# Review of a minibinder against a DUF892 family protein

The binder covered a mostly helical surface on a DUF892 family protein from Acidobacteriota. Along one target helix, an isoleucine, a histidine and a proline lay among charged side chains. A second helix added glutamates and an arginine, and an adjoining loop presented a methionine and exposed backbone.

Target sequence: MKFFSANLSNLRELYINQLQMLLSTERQIIHAIPKMIEKAGDLQIKQALQSHLQETEVQVRRLEEILRQTTGEAEMVKCKALAALVEEAENMIQDASDESVRDAAIIAAIQRIEHYEIATYGAVRHFAQILGESTPAQLLDQTIKEEGHADHLLSSIADRVNPYAQKAA

Starting binder sequence: MTQEEAFDILTALQSKAYDIIINGNLSEDQKERLRAAIDAIYEMYDDDDVTKDDFRDAVDEAEEEAGGNSSSFDEVREMVENA

Here is the predicted structure of the unmutated complex.
Amino acid sequence: MKFFSANLSNLRELYINQLQMLLSTERQIIHAIPKMIEKAGDLQIKQALQSHLQETEVQVRRLEEILRQTTGEAEMVKCKALAALVEEAENMIQDASDESVRDAAIIAAIQRIEHYEIATYGAVRHFAQILGESTPAQLLDQTIKEEGHADHLLSSIADRVNPYAQKAA
Amino acid sequence: MTQEEAFDILTALQSKAYDIIINGNLSEDQKERLRAAIDAIYEMYDDDDVTKDDFRDAVDEAEEEAGGNSSSFDEVREMVENA
């Protein structure tokens, strides 16, 4: 059993805990993206990841602002689920010897991360709405839309890129 | 040092390091050592166990692995001292 000092006795405590875990999530992604940019071969992937890095930096600032207004400080709680997704992504990228296969792995890994974010932000936005936290709910919704757009863009790139990985041998 | 201050320093250090890795003229061995230096300080940050001295050491190591003459790390060094 993991030792957390948090007592999740009500929706507001869950909301704060999940905001803190999202902050951890975004900070881990910022650390991971430059490594993926370096390993990507395809220019469109590099450009999409660079744009995503910039968006993620803004998303961190949104979470920090929400947390300062809510609890007085922008503290994170480590998100182990995201850490596992990043570790798996890094292993797949390291193991892929072919550039086209590695590019396919990078897209798959980023899209898994984005869908994790969409699910978690969606739940937390709903908590904010129920709690009457209108401005936080709007900021969280903006991040959800940005992640959805990034996911759609990567699917479009994958349509072009992934067939090249089939030809690798 | 707060978690936020530590993350800002780490992000600035990583940004400068990866700009050099991607756009610079480092050998593959230099790139590997610079990546390892960033990973080491990130691990301390992630464990909530990083100090100002740890960041001083990390900036010094990154500058050394980046060829020793880069002023790119002066701004990060300033952030560490002001934290």

The structures came from a prediction model, so every effect on binding described here is a presumably sensible estimate and was never measured.

The 83-residue minibinder met the target with its first two helices. On helix 1, binder Phe7 lay against target Arg27 and Ile30, binder Gln14 and Tyr18 covered the stretch from target Ile30 to Lys35, and binder Ile21 and Ile22 rested on target Glu38. On helix 2, binder Tyr42 and Tyr45 met target His31 and Met76, respectively, while binder Arg35, Asp39 and Asp46 formed salt bridges with target Glu38, Lys35 and Lys78. Each round mutated the working design, meaning the best one so far, and was judged against it.

1. Q14N and Y18R, both on helix 1, together gave a large predicted loss. Binder Gln14 had hydrogen-bonded to target His31 and the backbone of Ile30, while binder Tyr18 had lain across target Pro34 and Lys35. The variant could not be placed reliably on the target, leaving its contacts unknown. Asparagine may have been too short for the old hydrogen bonds, and arginine may have been repelled by Lys35, but the round did not separate these effects. Neither mutation was kept.

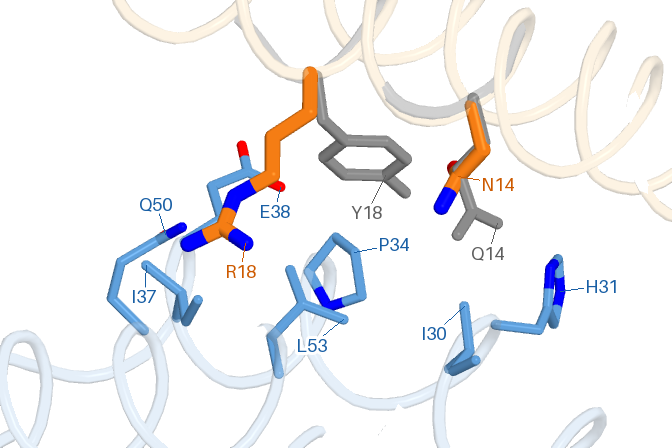
Q14N and Y18R are overlaid on the earlier design's pose near target Ile30, His31, Pro34 and Glu38, with old side chains in gray, new ones in orange and target residues in blue. Throughout, dashed lines are the polar contacts of just the one model drawn; a bond that most other predictions lack is treated as absent in the text.

2. Q14R alone was predicted to be tolerated. The binder's new arginine still hydrogen-bonded to target His31 and leaned against both it and Ile30, although the bond to the Ile30 backbone and the contact with Pro34 disappeared. Elsewhere, binder Glu4 and Asp8 gained salt bridges to target Arg61, and binder Arg35 met target Lys35. These changes may have balanced out, and glutamine did not appear essential here. With no clear advantage, the starting sequence remained the working design.

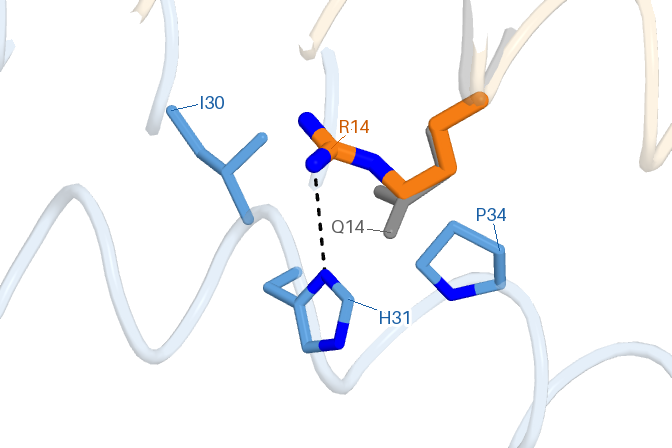
Q14R is shown beside target Ile30, His31 and Pro34.

3. With F7N and Y18R on helix 1, predicted affinity fell sharply. No dependable bound arrangement emerged for this variant. It had given up the binder rings that covered target Arg27 and Ile30 at position 7 and target Pro34 and Lys35 at position 18, and polar replacements plausibly covered those surfaces poorly. Y18R was shared with round 1, which made it a suspect, but it was never tested alone. Both mutations were dropped.

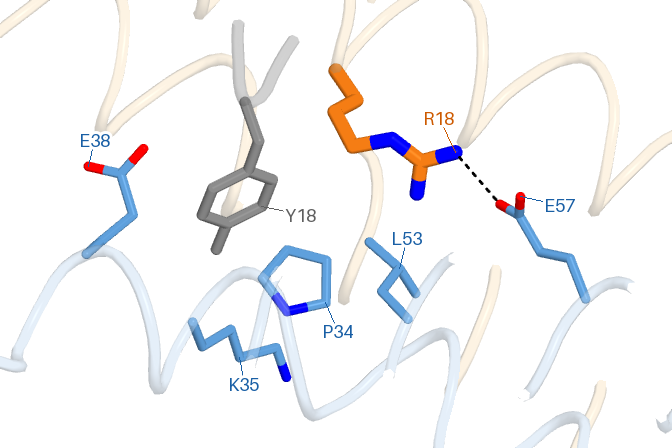
Y18R is shown with target Pro34, Lys35, Glu38, Leu53 and Glu57.

4. Y18E was predicted to be damaging. The glutamate still touched target Pro34 but lost the tyrosine's contact with target Lys35, forming no salt bridge despite their opposite charges. Binder Gln14 also lost its bond to the target Ile30 backbone, and binder Ile21 and Ile22 came away from target Glu38. The broad tyrosine ring therefore seemed to help seat this part of helix 1, a reading consistent with both arginine variants. Tyr18 stayed.

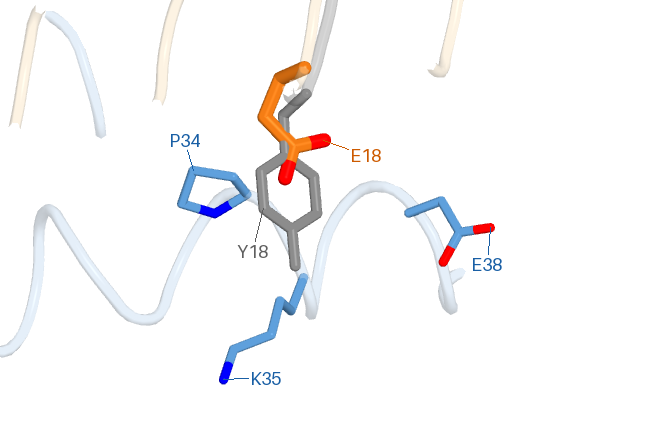
Y18E is shown next to target Pro34, Lys35 and Glu38.

5. Y45F, on helix 2, brought a predicted gain. Without its hydroxyl, the binder's ring kept its contact with target Met76 and also reached target Arg27. Binder Gln3 gained a hydrogen bond to that arginine, while binder Glu4 and Tyr42 made new contacts with target Ala74 and Gln28, respectively. A wholly nonpolar ring probably fitted better between the methionine and the arginine's hydrocarbon stem. Phe45 entered the working design.

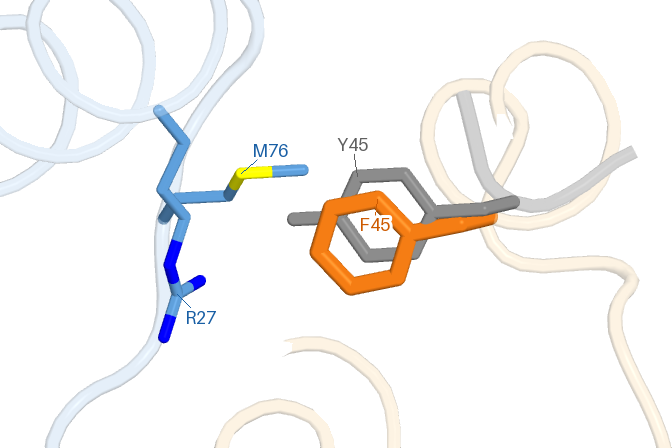
Y45F is shown with target Arg27 and Met76.

6. Q3E and E4S, at the start of helix 1, were predicted to be advantageous together. Binder Glu3 made a salt bridge with target Arg27 where glutamine had made a hydrogen bond, and it preserved the contact with target Glu75 and the bond to the Met76 backbone. Binder Glu4 had paired with target Arg68 but also sat near the like-charged target Glu64. Ser4 gave up that salt bridge and hydrogen-bonded to Glu64 instead. Better charge matching at either position could explain the result, and both mutations were carried forward.

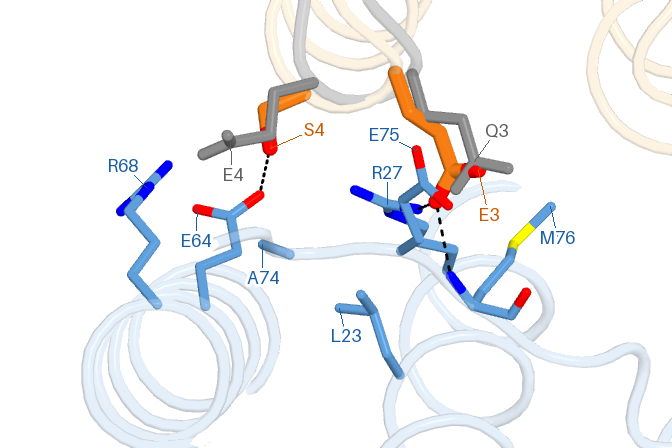
Q3E and E4S are shown among target Arg27, Glu64, Arg68, Glu75 and Met76.

7. D54S left predicted affinity about where it was. This binder position lay on helix 3, where neither aspartate nor serine made lasting contact with the target, so the charge apparently mattered little to the interface. The mutation was not retained.

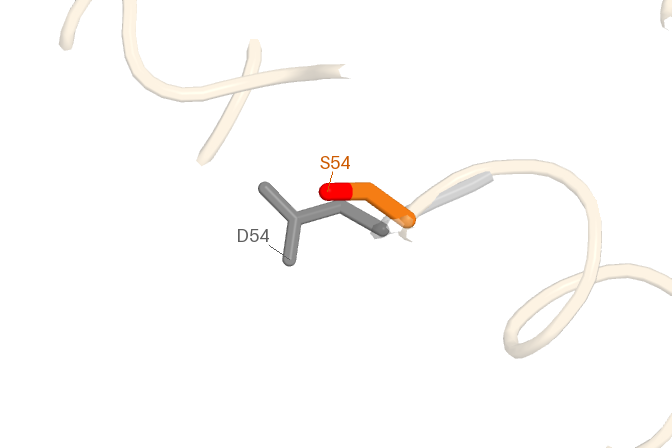
D54S is shown with no target residue near enough to draw.

8. Predicted affinity rose with D48G, in the binder loop after helix 2. Neither residue engaged the target consistently, so the contacts did not explain the gain. Glycine allows backbone angles that other residues disfavor and might have eased the turn, but that remained conjecture. Gly48 joined the working design.

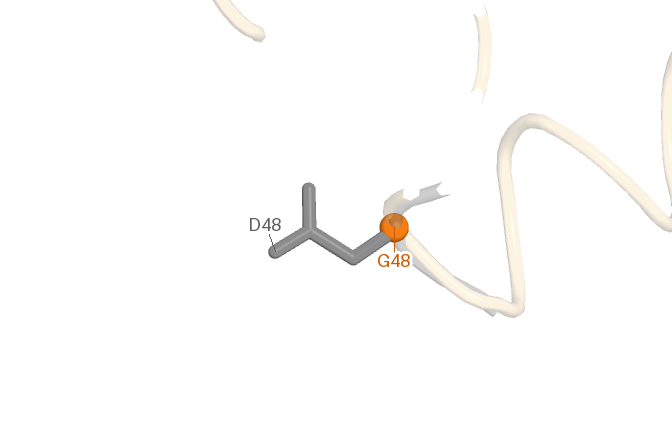
D48G is shown without target residues, none being within drawing range.

9. E3M on helix 1, with I38L and F45D on helix 2, was predicted to be severely damaging. Binder Met3 still touched target Glu75 but lost the salt bridge to Arg27 and the bond to the Met76 backbone. Binder Asp45 formed its own salt bridge with target Arg27, at the cost of the ring's contacts with Arg27 and Met76. Binder Ser4 also lost hydrogen bonds to target Glu64 and Arg68, while binder Leu38, like isoleucine, only grazed target His31. The likeliest cause was a weakened hold around Arg27 and Met76, though no single mutation could be blamed. All three were discarded.

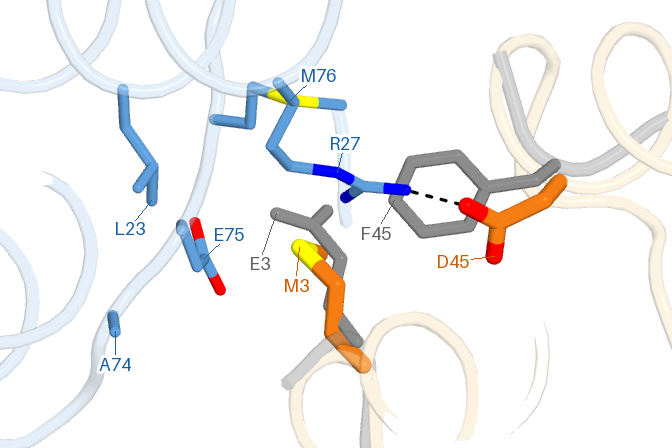
E3M and F45D are shown around target Leu23, Arg27, Ala74, Glu75 and Met76.

10. Q14I and S15R on helix 1, with D46M on helix 2, produced a predicted gain. Binder Ile14 gave up glutamine's hydrogen bonds but stayed against target His31 and Pro34. Binder Arg15 reached target Glu57 for a salt bridge, where serine had had no stable partner. Binder Met46 traded the salt bridge to target Lys78 for contact with target Gln28 and Met76. Added nonpolar coverage and the new charge pair may have outweighed the lost polar bonds, but their shares were unresolved. The working design took all three.

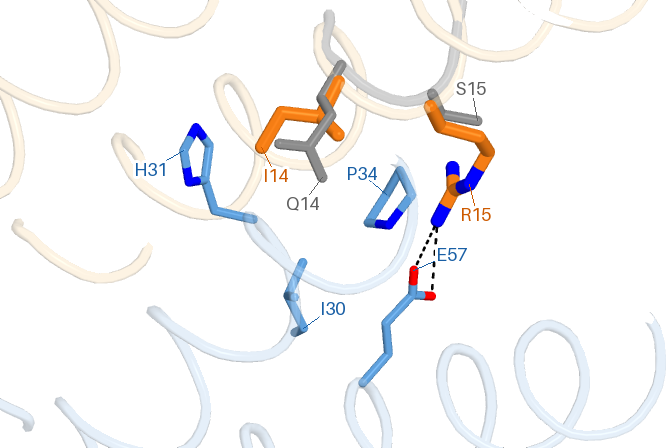
Q14I and S15R are shown with target Ile30, His31, Pro34 and Glu57.

11. I38V on helix 2 and M79A on helix 4 were predicted to be tolerated. Binder position 38 only brushed target His31 before and after, and position 79 had no persistent target partner. Binder Ile22 picked up a contact with target Ile37, without evident benefit. The working design stayed as it was.

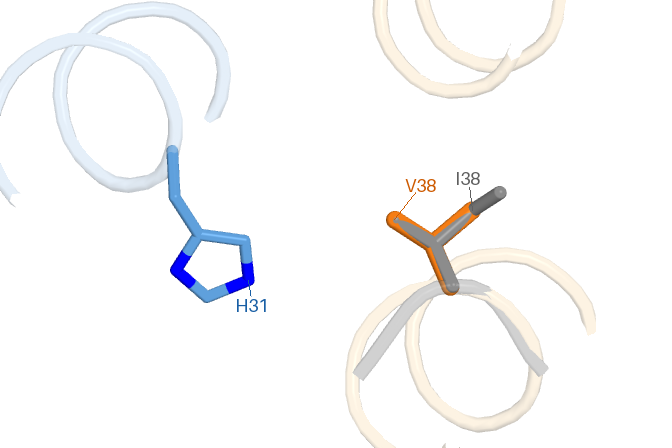
I38V is shown beside target His31.

12. Pairing I38V with G68P was neutral for predicted affinity. The binder's valine again made only glancing contact with target His31. Proline restricts the backbone far more than glycine, but this binder loop position stayed clear of the interface and seemed to accommodate either. Neither mutation was adopted.

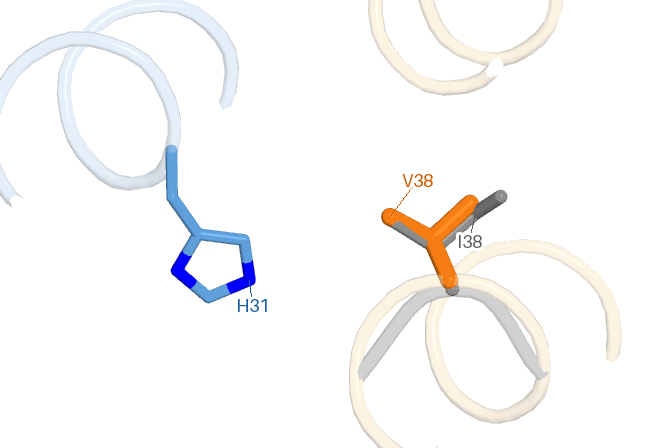
Target His31 is drawn next to the I38V mutation.

13. Q30R, on helix 2, gave neither a predicted gain nor a loss. The binder's added positive charge found no regular partner on the target, and the glutamine had had none either. Binder Ile22 met target Ile37, as in round 11, which again suggested that this contact added little. Gln30 was retained.

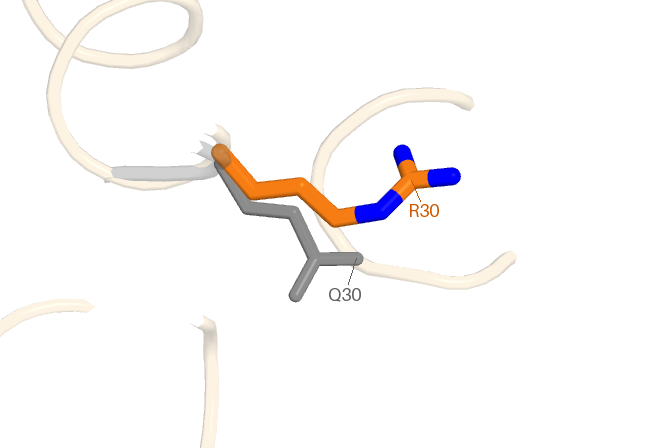
Q30R is shown with no target residue close enough to include.

14. With I38V and D49E, predicted affinity held roughly steady. Binder Val38 remained at the fringe of target His31. The loop mutation lengthened a binder side chain while preserving its charge, and it created no lasting target contact. The pair was set aside.

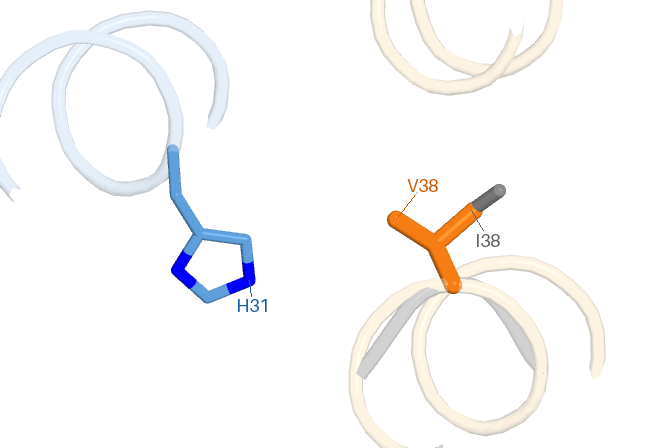
The I38V mutation is shown near target His31.

15. E5Q on helix 1, together with I38V, was predicted to be tolerated. Binder position 5 did not engage the target whether charged or neutral, and Val38 this time lost even the faint contact with target His31. That contact thus appeared dispensable. Neither mutation was carried forward.

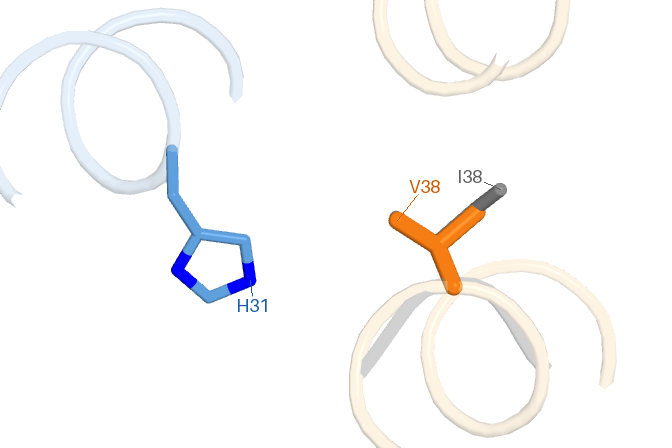
I38V is shown together with target His31.

The best design overall was the one made in round 10. It carried Q3E, E4S, Q14I, S15R, Y45F, D46M and D48G, and it showed a large predicted gain over the start, with a confidently modelled interface.

Final binder sequence: MTESEAFDILTALIRKAYDIIINGNLSEDQKERLRAAIDAIYEMFMDGDVTKDDFRDAVDEAEEEAGGNSSSFDEVREMVENA

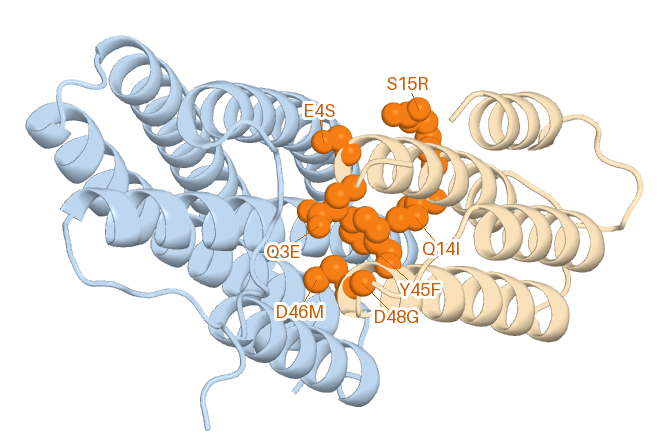
The whole final complex is shown with the target in pale blue, the binder in pale orange and side chains that differ from the start as orange spheres.

Around target Arg27 and Met76, the predictions favored nonpolar coverage bordered by matched polar groups. Phenylalanine at binder position 45 was the best-supported choice, having beaten tyrosine as a single mutation. An acidic residue at 3 and a small hydrogen-bonding residue at 4 were favored as a pair. Methionine at 46 was favored as part of a set with isoleucine at 14, over target His31 and Pro34, and arginine at 15, facing target Glu57. Glycine at 48 was preferred for reasons the contacts did not reveal.

The predictions also favored keeping the binder's aromatic Tyr18 over target Pro34 and Lys35. Binder Phe7 looked worth preserving, although it was only changed alongside Y18R. Binder Ile21, Ile22, Arg35, Asp39 and Tyr42 completed the modelled interface but were never varied, and like charges remained close between binder Asp8 and target Glu64 and between binder Arg35 and target Lys39. Most changes at or beyond the interface edge made little predicted difference. The changes to avoid, judging by the predicted losses, were a charged residue at 18 and combinations that replaced the rings at 7 or 45 with small polar side chains or removed the acid at 3.